# Side-chain changes in a minibinder against a DUF4174 domain-containing protein

The target was a DUF4174 domain-containing protein from *Allomuricauda*.

Target sequence: MKRFPVLMIFMFMLTSHAQEGMLKYRWKKRLVVLVSKDFNDSIPKVQLDLLDQEKERMKDRDMLVLRTSAKSEALGEFSISNNFEGVLLIGKDGGIKARYPFIVEPSKLFEIVDGMPMRKAEMRRKKGN

Starting binder sequence: LSPAQQRAAAKLSPSERAAYELISAFQLGEEITPERKERVLAAFDRDSKNKQMVREFRAYLDGKF

Structure prediction before any mutation:
């Protein structure tokens, strides 16, 4: 029994270090994760540009854009293919809410977020009604 | 397309732009003819250096995503 606590602490430290890039956003931010092997390609660049033009709407929904590759350790827990190219919408609970190829319209992501119970509750608190 | 979308699309090759416009139309609920889909995807596949992205596009349009 005493060996379990030591092993858990050691494994927790290792996995926490590998996952810190996304875990710090749990219960604070929704993540729009762009997954590509080359962000110098025109398609991922256009996706970034579209999201940048909507940063006020993103901020209003606590949405943050992150860039990564399919081989990133941060994606290992989501069972994403090693060669996936596209966009993941991750909720504040850390779950994948939607998956798209490049290019997804930001309004499509906002539609999904606005349908979430947590988002509806946030909007009620902000309006004060 | 919005002005921001038009500016972004101007950075694409012709086949990439056609693919973007097709995906955008699909996401807005527009009906996409099989002929347009195959024409656009064939041109995108011919020109693309990233064949995985083309496969993801096709899978999405086929309802497999």
């Amino acid at each position: 029994m005493k060996r379990f606590p030591v092993l858990m602490i050691f494994m927790f430290m290792l996995t926490s270090h590998a996952q810190e890039g996304m875990l710090k956003y749990r219960w604070k931010k929704r993540l729009v994760v762009l997954v590509s092997k080359d962000f110098n390609d025109s398609i991922p660049k256009v996706q970034l540009d579209l999201l940048d033009q909507e940063k006020e709407r993103m901020k209003d929904r606590d949405m943050l854009v992150l860039r990564t590759s399919a081989k990133s350790e941060a994606l290992g827990e989501f069972s994403i293919s090693n060669n996936f190219e596209g966009v993941l919408l991750i909720g504040k609970d850390g779950g994948i809410k939607a998956r798209y190829p490049f290019i997804v319209e930001p309004s499509k992501l906002f539609e999904i977020v606005d349908g979430m119970p947590m988002r509806k509750a946030e909007m009620r608190r902000k309006k004060g009604n | 397309l919005s002005p921001a979308q038009q500016r972004a699309a101007a950075k694409l090759s012709p086949s990439e732009r056609a693919a973007y416009e097709l995906i955008s139309a699909f996401q807005l609920g527009e009906e996409i003819t099989p002929e347009r889909k195959e024409r656009v995807l064939a041109a995108f596949d011919r020109d693309s250096k990233n064949k995985q992205m083309v496969r993801e596009f096709r899978a999405y349009l086929d309802g497999k995503f």

All structures and effects on binding were computed, so they are plausible estimates rather than measurements.

## Helices 1 and 2 of the binder

The first mutant placed isoleucine at the binder's Ala8 and aspartate at Ser24, which lowered predicted affinity relative to the starting design. Ile8 kept alanine's contact with target Leu50 and added Val46, but Asp24 lost serine's hydrogen bond to target Glu105. An acid beside that glutamate was probably unfavorable, although the changes were not tested separately.

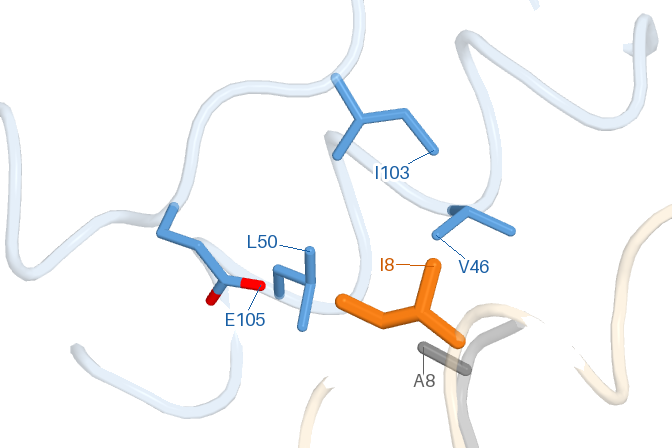
Isoleucine in place of Ala8 near target Val46 and Leu50, with the old binder overlaid on the new pose (old side chain gray, new orange, target residues blue). Each close-up shows one of several predicted models, with close polar atoms joined by dashes; the description keeps to bonds found in a majority of the models.

The binder carrying lysine in place of Arg7 roughly matched the running best in predicted binding. Arginine had only grazed target Gln53, and lysine found no lasting partner, suggesting a peripheral position. The starting design was retained.

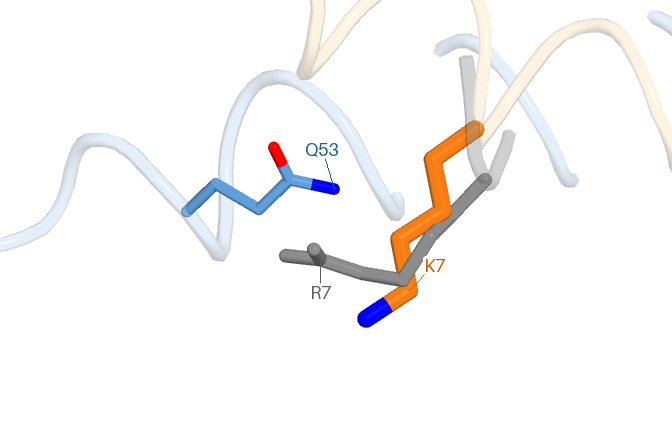
Lysine in place of Arg7, with target Gln53.

For the mutant with glutamate in place of Gln5, computed affinity declined sharply. Glutamine had rested against target Glu105 and hydrogen-bonded to it, whereas the mutant could not be placed reliably on the target. Repulsion between the two carboxylates was a plausible cause.

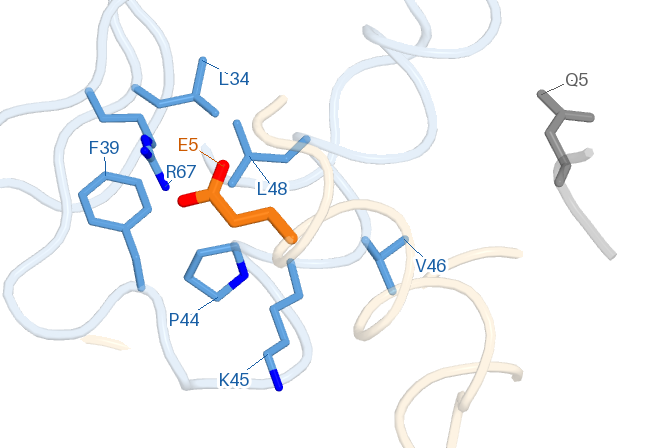
Glutamate in place of Gln5, overlaid on the earlier pose, with target residues including Pro44, Lys45 and Val46.

## Around target Ile43 and Phe84

With aspartate in place of Ala8 and lysine in place of Met53, predicted binding was far weaker than for the running best. The original residues had lain against target Leu50 and Ile43, respectively, and no dependable complex emerged without them. Each change put a charge beside a hydrophobic side chain, but neither could be blamed individually.

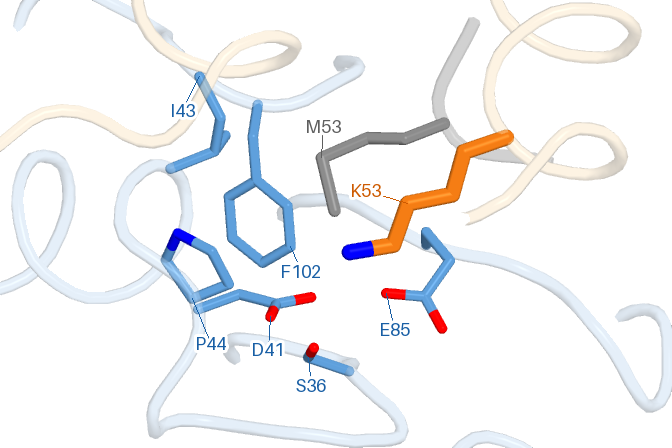
Lysine in place of Met53, overlaid on the earlier pose, with target Ile43, Glu85 and Phe102.

Introducing methionine in place of Gln52 and isoleucine in place of Glu56 greatly lowered modelled affinity. Gln52 had hydrogen-bonded to target Asn83, and Glu56 had leaned on target Phe84. The mutant's position was uncertain, but losing that hydrogen bond or placing a β-branched residue in helix 4 might have contributed.

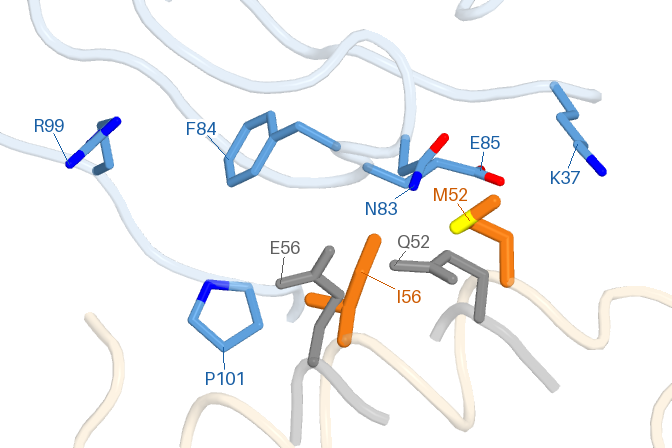
Methionine in place of Gln52 and isoleucine in place of Glu56, with target Asn83, Phe84 and Glu85.

A mutant combining asparagine in place of Gln5 with tryptophan in place of Leu12 fell far short of the running best in predicted binding, and yielded no reliable arrangement. Asparagine may have been too short to reach target Glu105, or tryptophan too bulky for leucine's site on target Ser42, Ile43 and Val46.

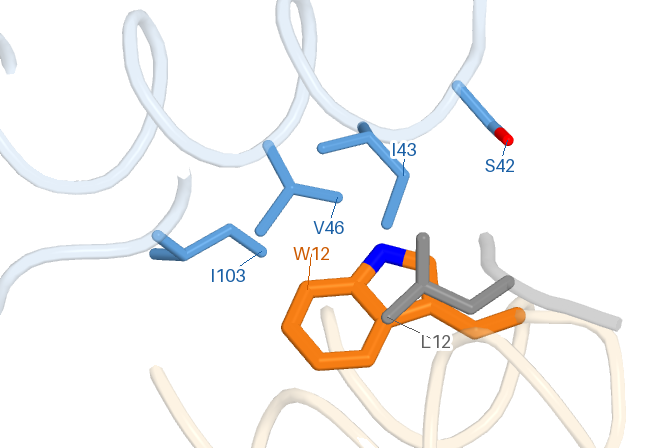
Tryptophan in place of Leu12, overlaid on the earlier pose, with target Ser42, Ile43, Val46 and Ile103.

## Position 20 of the binder

For valine in place of Tyr20, expected affinity dropped steeply. Tyrosine had covered target Leu50 and Ile103 while hydrogen-bonding to Glu105. Valine has neither that reach nor a hydroxyl, which probably explained why no well-defined complex was found.

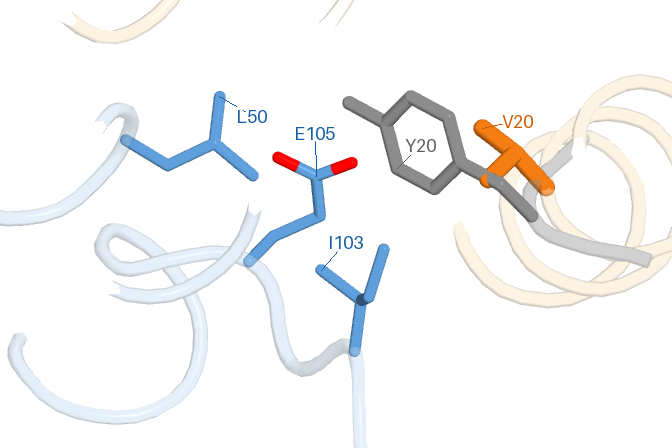
Valine in place of Tyr20, overlaid on the earlier pose, with target Leu50, Ile103 and Glu105.

Computed binding with phenylalanine in place of Tyr20 was weaker than for the running best, still the starting design. Its placement was also uncertain, but the penalty was smaller than with valine. The ring thus appeared useful in itself, while the hydroxyl that bonded to target Glu105 mattered as well.

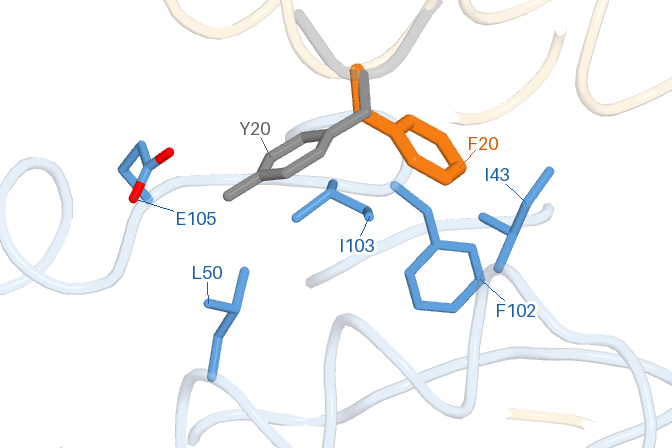
Phenylalanine in place of Tyr20, with target Leu50, Phe102, Ile103 and Glu105.

## Facing target Ile43, Gln53 and Pro101

Tryptophan in place of Phe44 raised predicted affinity and was carried forward. Phenylalanine, in helix 3, had made no steady contact with the target, whereas the larger indole reached target Ile43. This added hydrophobic contact apparently outweighed the loss of binder Phe57's contacts with target Pro101 and Phe102.

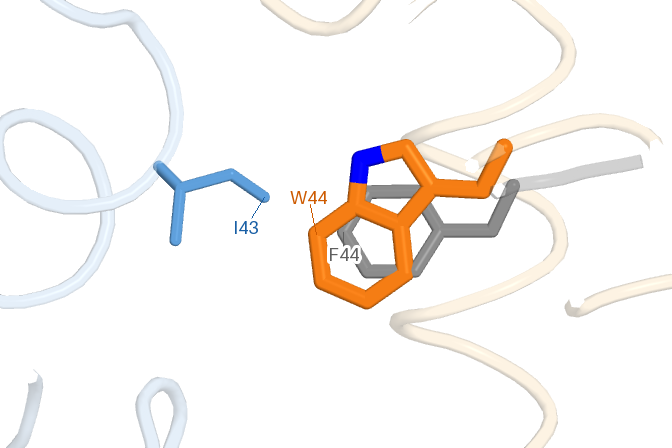
Tryptophan in place of Phe44, with target Ile43.

The mutant bearing arginine in place of Ala4 was about equal to the running best in modelled binding and was not kept. Alanine had only brushed target Gln53, while arginine hydrogen-bonded to it and formed a salt bridge with target Glu54. Such polar contacts may gain little because they compete with water.

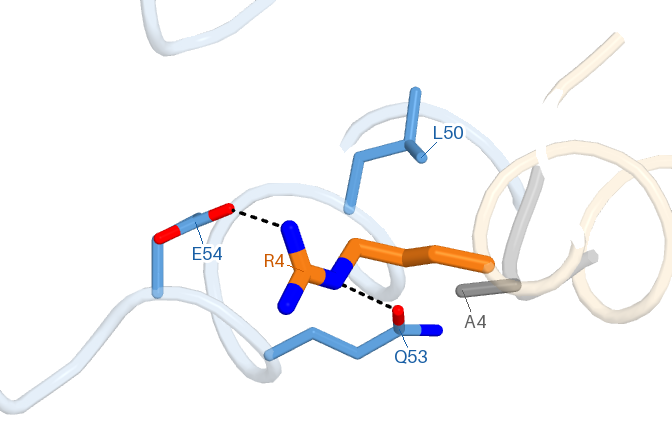
Arginine in place of Ala4, with target Leu50, Gln53 and Glu54.

With aspartate in place of Glu56, predicted affinity improved, and this mutant became the running best. Glutamate had by then only skimmed target Asn83, Phe84, Glu85 and Pro101, and aspartate merely grazed Pro101. Elsewhere, binder Ala4 gained a backbone hydrogen bond to target Gln53. Shortening the acid may have eased repulsion from Glu85, but the local contacts offered no clear explanation.

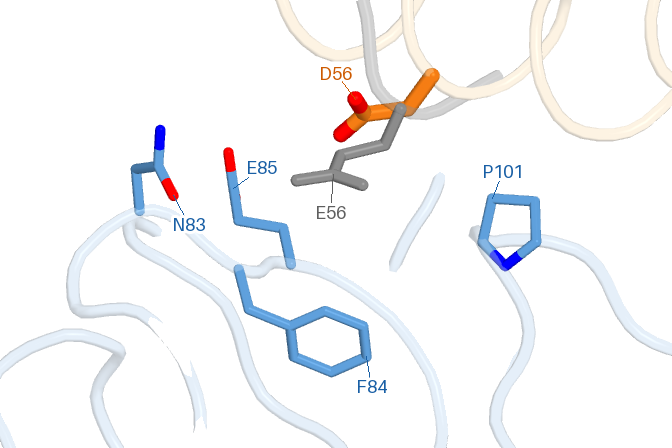
Aspartate in place of Glu56, with target Asn83, Phe84, Glu85 and Pro101.

Binding with arginine in place of Met53 was predicted to be stronger than for the running best, and the change was retained. Arginine preserved methionine's contact with target Ile43 and extended to Glu85 and Pro101, hydrogen-bonding to the backbone of both. Its aliphatic stem and guanidinium tip seemed well suited to a hydrophobic spot bordered by carbonyls and an acid. The earlier lysine, paired with Asp8, had not shown whether another long base could serve.

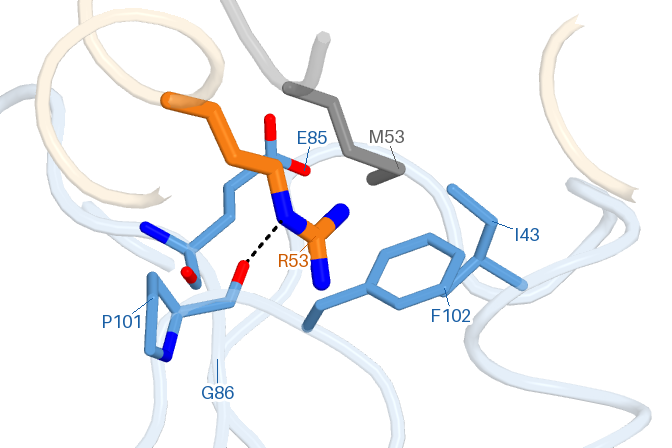
Arginine in place of Met53, with target Ile43, Glu85, Pro101 and Phe102.

## Along the target loop from Pro101 to Glu105

Leucine in place of Ala9, together with phenylalanine in place of Leu12, increased computed affinity, and both were carried forward. Ala9 had lacked a steady target contact, and Leu9 only just reached target Val46. Phe12 kept leucine's contacts with target Ser42, Ile43, Val46 and Ile103 and added Phe102. Fuller packing was a likely explanation, although neither change was isolated. Binder Gln5 also lost its hydrogen bond to target Glu105, suggesting that this bond was dispensable.

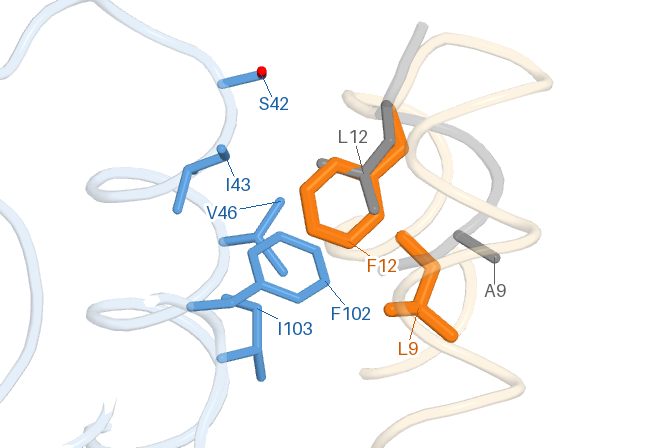
Leucine in place of Ala9 and phenylalanine in place of Leu12, with target Ile43, Val46, Phe102 and Ile103.

The mutant with leucine in place of Tyr20 and phenylalanine in place of Asn50 greatly underperformed the running best in predicted binding. Tyr20 had lain on target Phe102 and Ile103 and hydrogen-bonded to Glu105, while Asn50 had bonded to target Glu85. Neither replacement could make those bonds, and no trustworthy complex resulted. This agreed with the earlier position 20 mutants, though Phe50 may have shared responsibility.

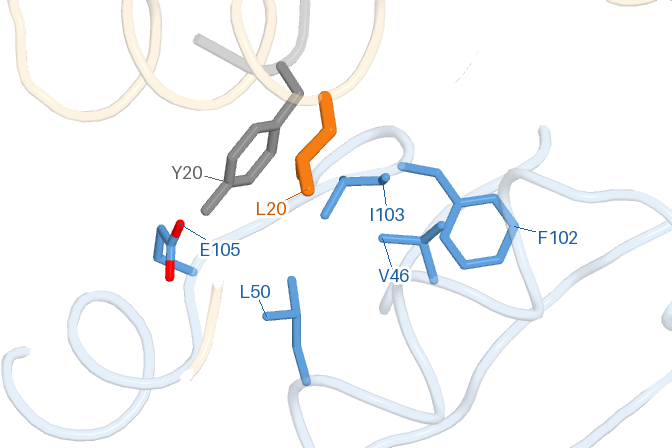
Leucine in place of Tyr20, with target Phe102, Ile103 and Glu105.

For serine in place of Trp44, modelled affinity fell markedly. Tryptophan had by this stage settled against target Phe102, whereas serine made no sustained contact. The binder shifted on the target, and its Ala4 and Ala8 lost contact with target Gln53 and Asp49. The indole probably helped anchor the binder and may also have supported its fold.

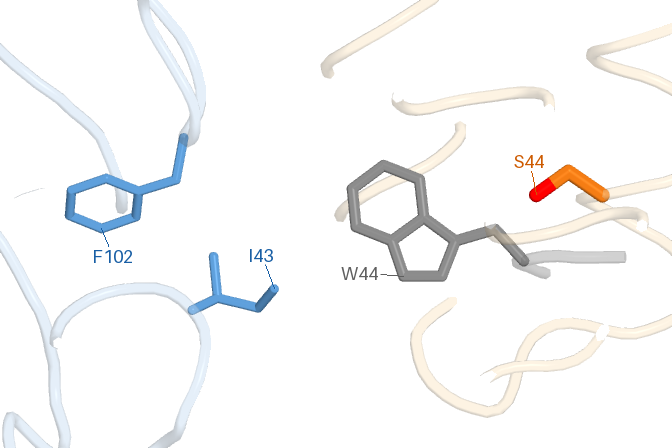
Serine in place of Trp44, with target Ile43 and Phe102.

Expected binding with lysine in place of Gln27 was about level with the running best, which was retained. Glutamine had hydrogen-bonded to the backbone of target Ile103 and Glu105, both of which lysine barely reached. New interactions elsewhere, including a salt bridge from binder Lys49 to target Asp41, may have compensated.

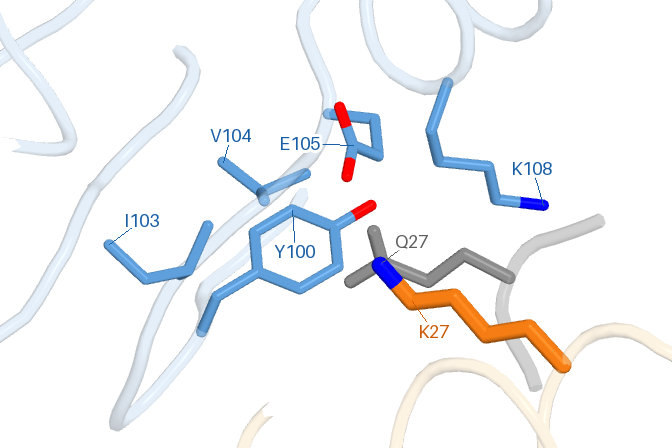
Lysine in place of Gln27, with target Ile103, Val104, Glu105 and Lys108.

Valine in place of Arg53 sharply reduced predicted affinity. Arginine had lain across target Ile43 and Pro101 and now formed a salt bridge with Glu85, while valine scarcely contacted even Glu85. Binder Phe12, Ala19 and Tyr20 also lost contact with target Phe102. Since uncharged methionine had been tolerated, lost length probably mattered alongside lost charge.

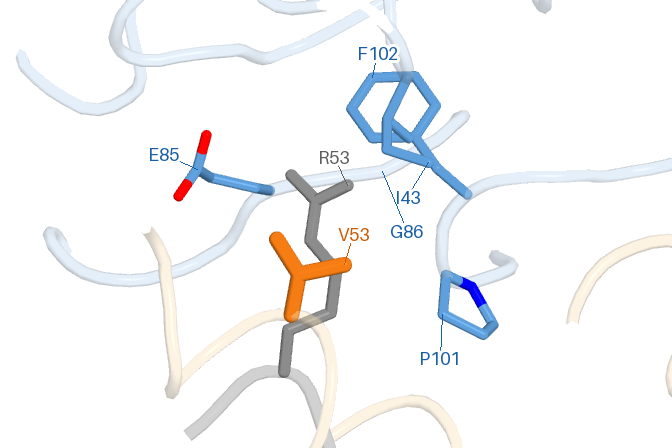
Valine in place of Arg53, with target Ile43, Glu85, Pro101 and Phe102.

## The complete interface

The best design carried Leu9, Phe12, Trp44, Arg53 and Asp56. It was predicted to bind far better than the starting design, with a confidently modelled interface.

Final binder sequence: LSPAQQRALAKFSPSERAAYELISAFQLGEEITPERKERVLAAWDRDSKNKQRVRDFRAYLDGKF

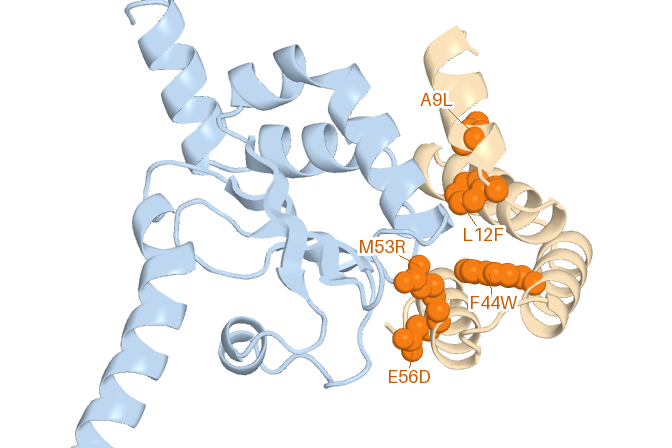
The final complex, with the target pale blue, the binder pale orange and side chains differing from the start as orange spheres.

The predictions favored aromatic coverage of the target's hydrophobic patch at Ile43, Val46, Pro101, Phe102 and Ile103. Binder Phe12, Tyr20 and Trp44 converged on Phe102, supported by Ala19, Ile23 and Phe57. Binder Tyr60 and Phe65 covered target Tyr100 and Pro101, but were never varied.

Around this patch, they favored hydrogen-bond donors facing the target's acids: Tyr20 and Ser24 at Glu105, and Asn50 and the long, basic Arg53 at Glu85. The shorter acid was preferred at binder position 56, while positions 4, 7 and 27 tolerated the basic residues tried without a predicted gain.

The predictions argued against replacing Tyr20, shrinking position 44 or 53, and placing an acid near target Glu105, as at binder position 5 and probably 24. Tryptophan at 12, aspartate at 8 and hydrophobic residues at 50, 52 and 56 also warranted caution, although each was tested only alongside another change.